Changing a nanobody against a Hymenobacter TonB family protein

The target is a TonB family protein from Hymenobacter: MQQDSMRAALFWSKTPLLKRGIGQRFERKQLIPEDNTYFSYIARMISFPVEAMRAMTEGTVTMRLTIDAAGRVVDSKLVESTIPTGAAGEASMVQQAQCVLRQVRFEPSTGGSEEVLRVSYAVN

The starting nanobody, numbered sequentially like the target, is: QVQLVESGGGLVQAGGSLRLSCAASGFTVSDNPMHWYRQAPGKEREWVAAIDPGRGTTHYADSVKGRFTISRDNAKNTVYLQMNSLKPEDTAVYYCNVPLYSFGLTLKQYWGQGTQVTVSA

Structure prediction before any mutation:
Amino acid sequence: MQQDSMRAALFWSKTPLLKRGIGQRFERKQLIPEDNTYFSYIARMISFPVEAMRAMTEGTVTMRLTIDAAGRVVDSKLVESTIPTGAAGEASMVQQAQCVLRQVRFEPSTGGSEEVLRVSYAVN
Amino acid sequence: QVQLVESGGGLVQAGGSLRLSCAASGFTVSDNPMHWYRQAPGKEREWVAAIDPGRGTTHYADSVKGRFTISRDNAKNTVYLQMNSLKPEDTAVYYCNVPLYSFGLTLKQYWGQGTQVTVSA
Repeated sequence: MQQDSMRAALFWSKTPLLKRGIGQRFERKQLIPEDNTYFSYIARMISFPVEAMRAMTEGTVTMRLTIDAAGRVVDSKLVESTIPTGAAGEASMVQQAQCVLRQVRFEPSTGGSEEVLRVSYAVN
Repeated sequence: QVQLVESGGGLVQAGGSLRLSCAASGFTVSDNPMHWYRQAPGKEREWVAAIDPGRGTTHYADSVKGRFTISRDNAKNTVYLQMNSLKPEDTAVYYCNVPLYSFGLTLKQYWGQGTQVTVSA
């Protein structure tokens, strides 16, 4: 956790700021080119946990992020997980998603906002 | 385009040896964790071995430790599985595997088509 958080923090200082609404644009298939670049940076910080790889555990973790006016993630909540309860690697998959998504930065705005982002671990 | 092509399978008597190859394209083998899995008829796919990116630390399932060796040739972008002291229980289709970024926030495992290993008593 601490080492992964430090690596994520260092990495994020060099990445572009996300545009708000990226979660809705993904779900509505309305991504703009910058969104794809941001997703690729974020996804490269998430590792498929070894325990999940070995057991072929898969699923989706959906997180709701609370973002302040400065663009910082100030809270995150697990909304939904389709990973089977008790499956090998489940805890690590959820923890990886939460840790990385809390390090994401958004463009400043006049007020706070929420984003819903979905991390998927697919075997096939 | 990501592609994994396994080769080197065949029929071998118990106690024999085989070397499997996995030629990879569309990504760099040494930058990614590479895995071997196997699947016997009527059974679920099971993990066999892995080689970490970078330094190449290796990992093995208990059932194959001491008999199988995973390795790679970075110049050929190829992963190998040296299988010694083969047993009938090792009979399976062997698959090469790599987890890579796909689209959105998706990490996806990519698989080759597999190569058949048959170990006769």

All structures here are predicted, and the binding outcomes are computed from them rather than measured.

Q: Should a nanobody with Pro99Leu and Leu105Gly bind worse than the starting design?

A: Yes, it is predicted to bind far worse. In the binder's CDR3 loop, Pro99 rests against target Phe48 and Met53, while Leu105 lies between a target helix (Phe39, Ile42, Ala43) and strand (Leu117 to Val119). The variant cannot be placed reliably on the target. Emptying that hydrophobic site is a plausible cause, though either change could be responsible.

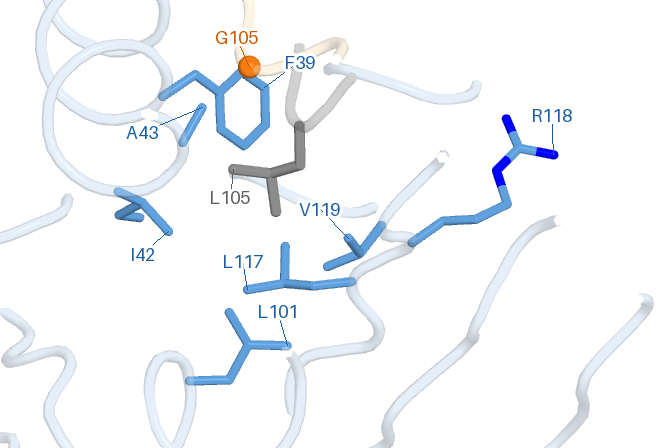
Leu105Gly is laid onto the earlier pose near target Phe39, Ile42 and Val119, with the old side chain gray, the new residue orange and the target blue. Each close-up shows one of several predicted models, with close polar atoms joined by dashes; some don't hold up in repeat predictions, and the text doesn't count them.

Q: Do Pro99Tyr and Tyr101Asp compromise binding?

A: Yes, predicted binding falls sharply. Binder Tyr101, also in CDR3, normally covers Ser40 and Ala43 on the target helix, but this variant has no dependable docked position. Aspartate may suit that surface poorly, or tyrosine may be too large for the proline's place beside target Phe48 and Met53. The starting design remains the current lead.

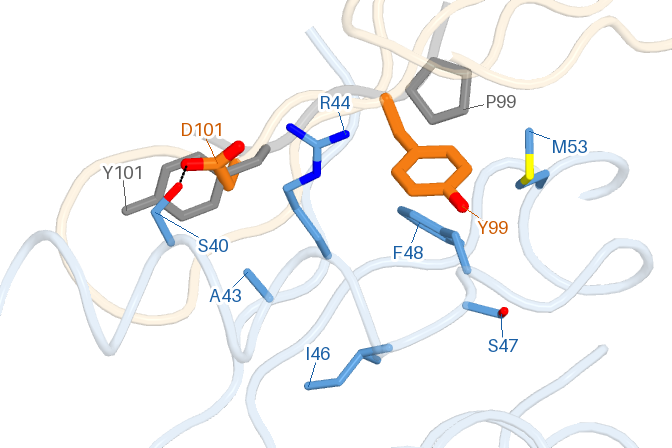
Tyr101Asp and Pro99Tyr are shown with target Ser40, Ala43, Phe48 and Met53.

Q: Is it true that Pro33Trp and Gln109Gly would leave binding unaffected?

A: No, binding is expected to rise. In CDR1, Pro33 has no consistent contact, whereas the larger tryptophan reaches target Val50. In CDR3, Gly109 gives up the glutamine's packing against target Phe48, Met53 and Val123 but keeps its backbone hydrogen bond to Ala122. Binder Arg45 and Lys108 also lose contact with target Met56 and Ala122, respectively. The new hydrophobic contact may outweigh these losses, but the round does not separate the changes. Both enter the current lead.

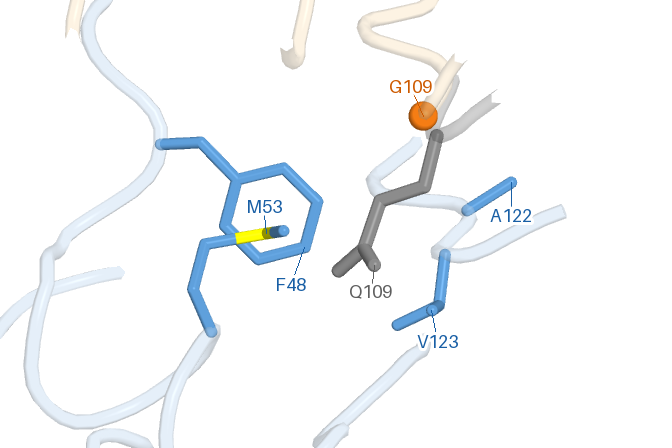
Gln109Gly is shown with target Phe48, Met53, Ala122 and Val123.

Q: Is the pair Leu105Arg and Leu107Thr affinity-enhancing, affinity-reducing or neutral?

A: It is strongly affinity-reducing in the prediction. Both CDR3 leucines hydrogen-bond to the target strand through their backbones. Leu105 fills the site around target Phe39 and Val119, and Leu107 meets target Ile46 and Tyr121. With charged and polar replacements, no convincing complex emerges, probably because these surfaces need nonpolar partners.

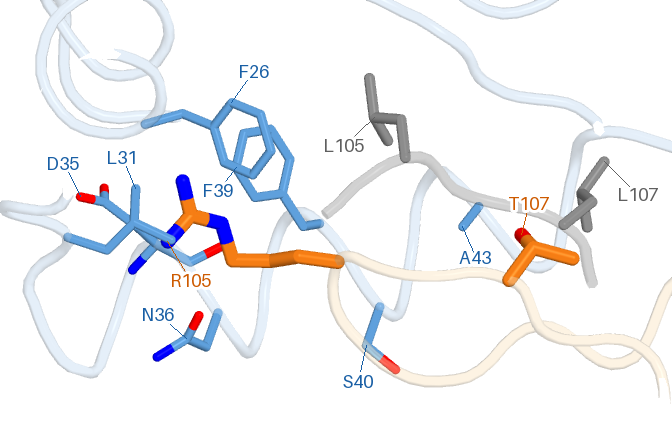
Leu105Arg and Leu107Thr are laid onto the earlier pose, with target Phe26, Leu31, Phe39 and Ala43.

Q: Should the variant with Asp52Ser and Gly104Glu bind worse than the current lead?

A: Yes, its modelled binding is weaker. Position 52, in CDR2, has no lasting contact either way. In CDR3, Gly104 only grazes the target, while glutamate presses against its Phe26, Leu31 and Phe39. Binder Phe103 then loses target Phe26 and Leu31, and binder Leu105 loses target Leu117. A charged group appears to displace an aromatic ring from a hydrophobic patch, although Asp52Ser could contribute.

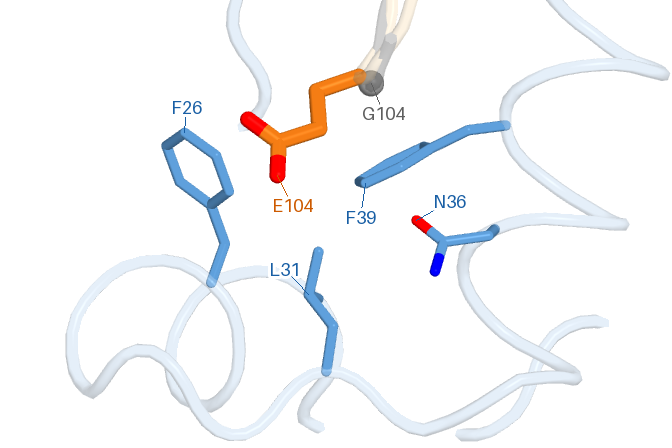
Gly104Glu is shown with target Phe26, Leu31, Asn36 and Phe39.

Q: Do Tyr101Arg and Gly109Arg compromise binding?

A: Yes, the computed loss is large. Arg101 leaves target Ser40, lies against Ala43 and Arg44, and hydrogen-bonds to the Ala43 backbone. Arg109 touches target Met53, Met56 and Val123 and bonds to the Met53 backbone. Meanwhile, binder Tyr37 loses its packing with target Met53, and binder Leu105 with target Leu117. The new bonds may not repay the cost of placing positive charges beside a target arginine and nonpolar side chains.

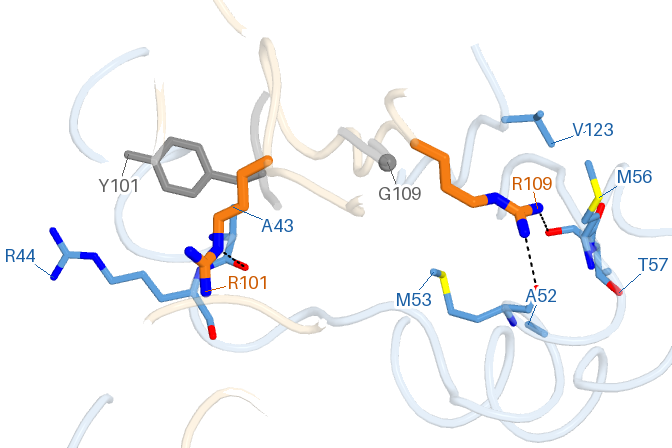
Gly109Arg and Tyr101Arg are shown with target Ala43, Arg44, Met53 and Met56.

Q: Would Arg55Gly leave binding unaffected?

A: No, predicted binding improves. Neither arginine nor glycine at this CDR2 position holds a contact with the target, so the contacts do not explain the gain. Gly55 joins Trp33 and Gly109 in the current lead.

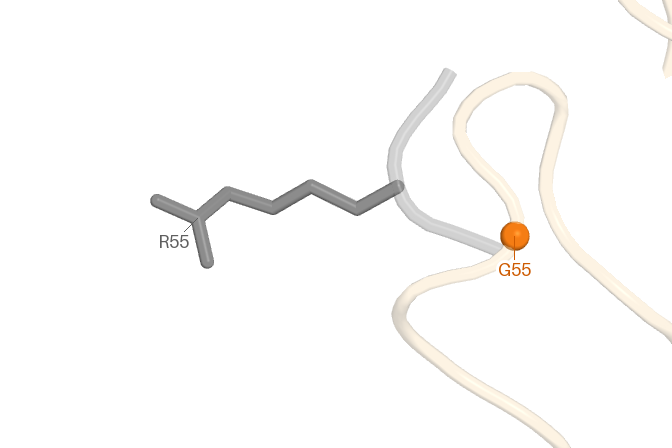
Arg55Gly is shown with the old binder laid onto the new pose and no target residue close enough to draw.

Q: Does Gly104Glu alone enhance affinity, reduce it or make no difference?

A: It reduces predicted affinity. Where glycine merely brushes target Phe26 and Phe39, glutamate settles against Phe26 and Leu31, and binder Phe103 again loses target Phe26. This change therefore hurts without Asp52Ser, probably by crowding the neighboring ring and bringing charge to a greasy surface.

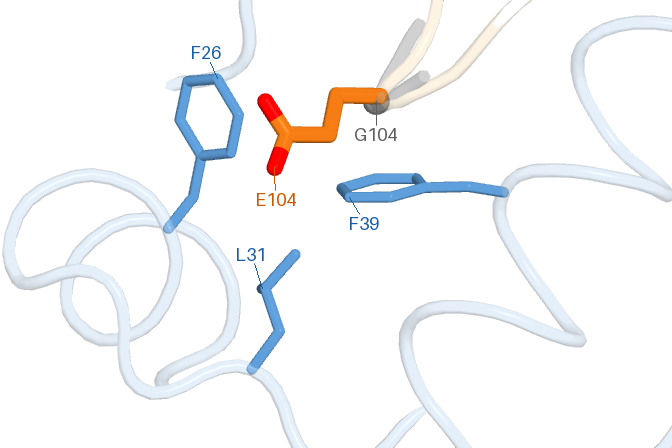
Gly104Glu is shown with target Phe26, Leu31 and Phe39.

Q: Should we expect weaker binding from Phe103Gly together with Leu107Val?

A: Yes, the prediction is much weaker binding. Gly103 has no side chain to cover target Phe26 and Leu31. Val107 keeps its backbone bonds and target Ile46, trading Tyr121 for Phe48. Elsewhere, binder Trp111 stops resting on target Val123, while binder Leu105 and Lys108 gain target Arg118 and Ala122. The missing ring seems the likelier cause, though it is not tested alone.

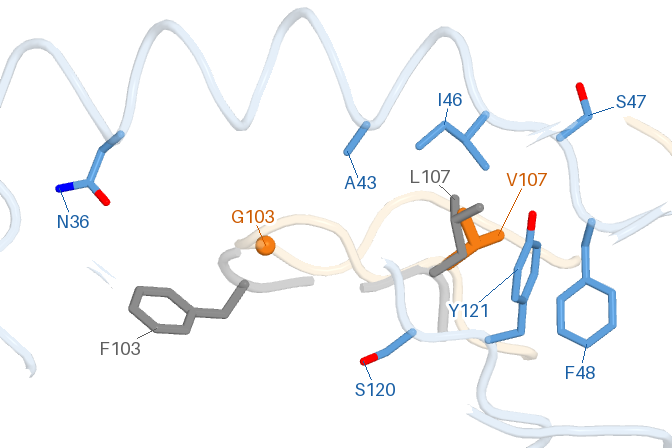
Leu107Val and Phe103Gly are shown with target Asn36, Ile46, Phe48 and Tyr121.

Q: Do Asn97Val and Leu107Ile compromise binding?

A: No, they are predicted to strengthen it. Position 97, in CDR3, only skims the target before and after. Ile107 keeps its backbone bonds and target Ile46, and exchanges Tyr121 for Phe48. Binder Lys108 shifts from target Asn124 to Ala122. Isoleucine favors strand geometry and may fit well here, but valine makes the same contacts in the previous round, and neither change can take sole credit. Both are carried into the current lead.

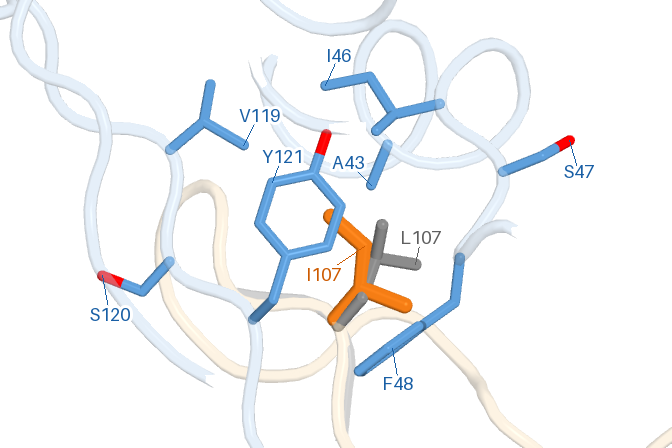
Leu107Ile is shown with target Ile46, Phe48, Ser120 and Tyr121.

Q: Is it true that Tyr101Phe would make no difference to binding?

A: No, binding is expected to drop. Phenylalanine keeps the tyrosine's contacts with target Ser40 and Ala43 and adds Phe39. The tyrosine hydroxyl seems to matter, but no hydrogen bond is seen for it, so the contacts leave the reason open.

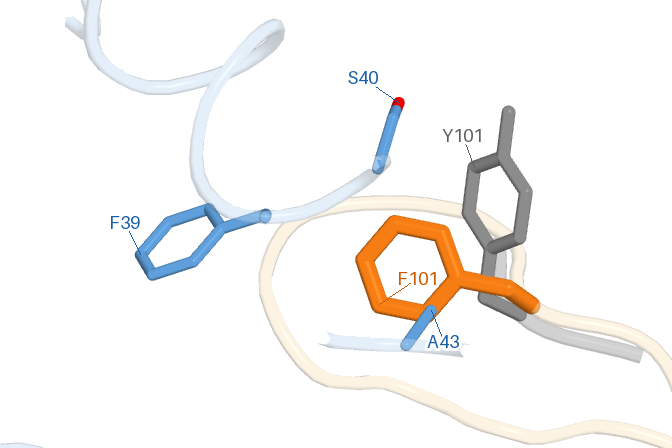
Tyr101Phe is shown with target Phe39, Ser40 and Ala43.

Q: Is Leu105Tyr affinity-enhancing, affinity-reducing or neutral?

A: It is modelled as affinity-reducing. Tyrosine keeps target Val119 and the backbone bond to Ser120, but leaves Phe39 and Ile42 to lie against Phe26, Arg118 and Ser120. Binder Phe103 loses target Phe26, and binder Tyr101 trades target Ser40 for Phe39. The ring appears too bulky for the leucine's site and unsettles its neighbors.

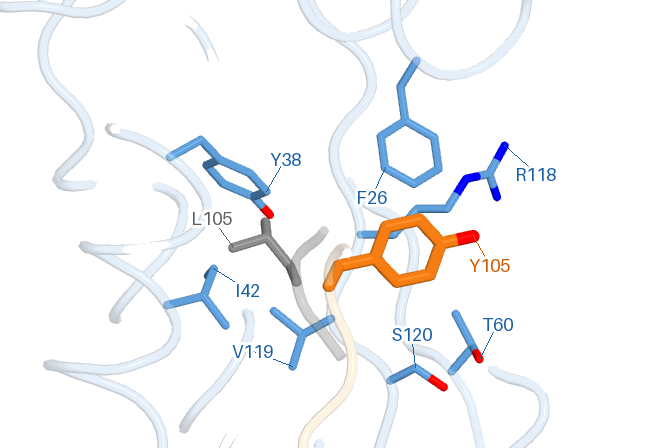
Leu105Tyr is shown with target Phe26, Ile42, Arg118 and Val119.

Q: Should the Ile107Tyr variant bind worse than the current lead?

A: Yes, it is predicted to bind worse. Tyrosine retains the backbone bonds and target Ile46, reaches Ala43 and Val119, and hydrogen-bonds to the Ala43 backbone, but it loses Phe48. A compact aliphatic side chain seems to fit this site better than a long ring with a polar tip.

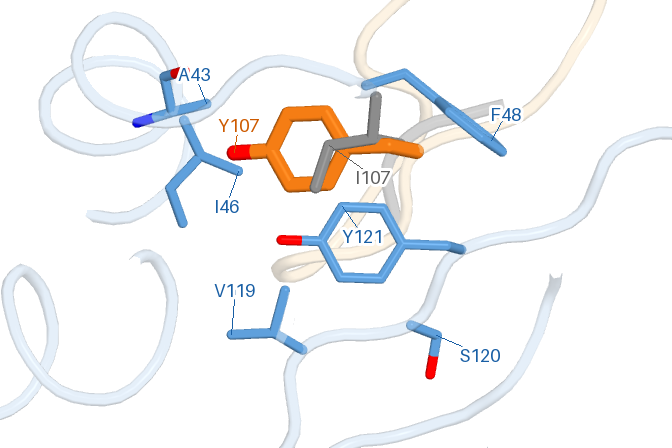
Ile107Tyr is shown with target Ala43, Ile46, Phe48 and Val119.

Q: Do Trp33Phe and Lys108Met compromise binding?

A: No, computed binding stays about the same. Phe33 still reaches target Val50, suggesting that either ring can serve. In CDR3, Met108 touches target Asn124 where lysine touches Ala122. Binder Arg45 and Gly109 gain hydrogen bonds to target Asn124, while Gly109 loses its backbone bond to target Val123. These shifts may cancel out, and the current lead is unchanged.

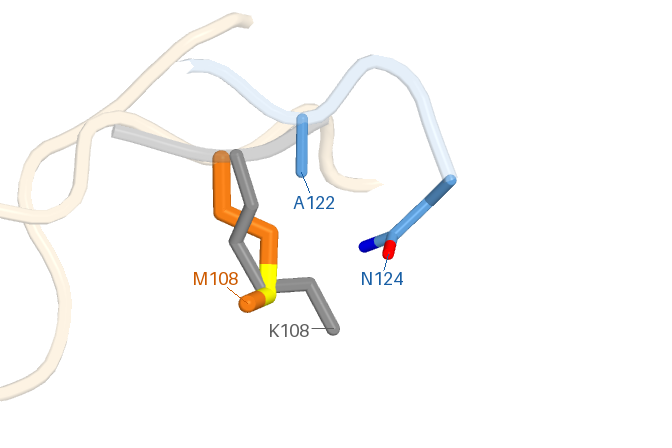
Lys108Met is shown with target Ala122 and Asn124.

Q: Would Pro99Val leave binding unaffected?

A: No, predicted binding falls. Valine meets target Phe48 and Met53 just as proline does, and binder Leu105 and Lys108 even gain contacts. However, binder Trp33 loses target Val50, binder His35 loses target Met53, and framework Tyr37 loses its hydrogen bond to that methionine's backbone. Proline's rigidity may hold CDR3 in a shape that lets the rest of the nanobody sit close.

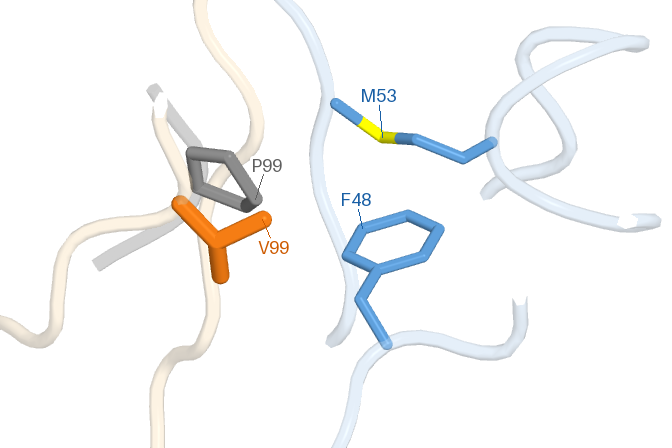
Pro99Val is shown with target Phe48 and Met53.

Q: Do Tyr101Phe and Phe103Val together enhance affinity, reduce it or leave it alone?

A: They reduce expected affinity. Phe101 keeps target Ala43 but loses Ser40. Val103 gives up target Phe26 and Leu31 and only brushes Asn36, so it seems too short for that patch. Since Tyr101Phe is unfavorable alone, the valine's share of the loss is uncertain.

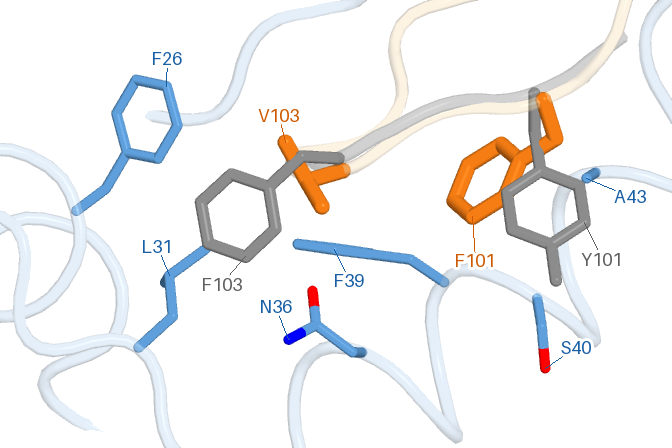
Tyr101Phe and Phe103Val are shown with target Phe26, Leu31, Asn36, Ser40 and Ala43.

The best design overall carries Pro33Trp, Arg55Gly, Asn97Val, Leu107Ile and Gln109Gly. Its interface is modelled with confidence, and it is predicted to bind far better than the start.

Its sequence is: QVQLVESGGGLVQAGGSLRLSCAASGFTVSDNWMHWYRQAPGKEREWVAAIDPGGGTTHYADSVKGRFTISRDNAKNTVYLQMNSLKPEDTAVYYCVVPLYSFGLTIKGYWGQGTQVTVSA

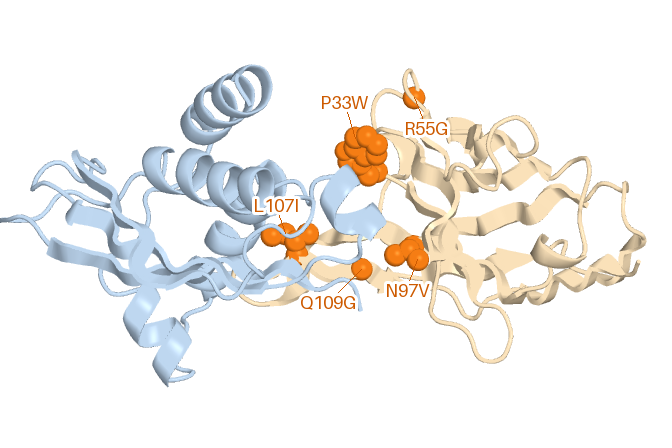
The final complex is shown with the target pale blue, the binder pale orange and the changed side chains as orange spheres.

For this target, the predictions favor a CDR3 whose backbone, at positions 105, 107 and 109, pairs with target Ser120, Ala122 and Val123. Its side chains should be aliphatic and moderate in size at two sites: Leu105 against target Phe39, Ile42 and Val119, and Ile107 against target Ile46 and Phe48. They also favor Phe103 over target Phe26 and Leu31, with Gly104 leaving it room, and Tyr101, hydroxyl included, over target Ser40 and Ala43.

Around target Met53, the favored arrangement is binder Pro99 supported by His35 and Tyr37, with an aromatic ring at 33 reaching target Val50. Glycine is preferred to arginine at binder position 55 for unclear reasons, while Val97 and Gly109 are supported only as members of pairs. The predictions argue against charge on the hydrophobic patches, tyrosine at 105 or 107, and shrinking 103 or 105. They also suggest judging any new contact by what its neighbors lose.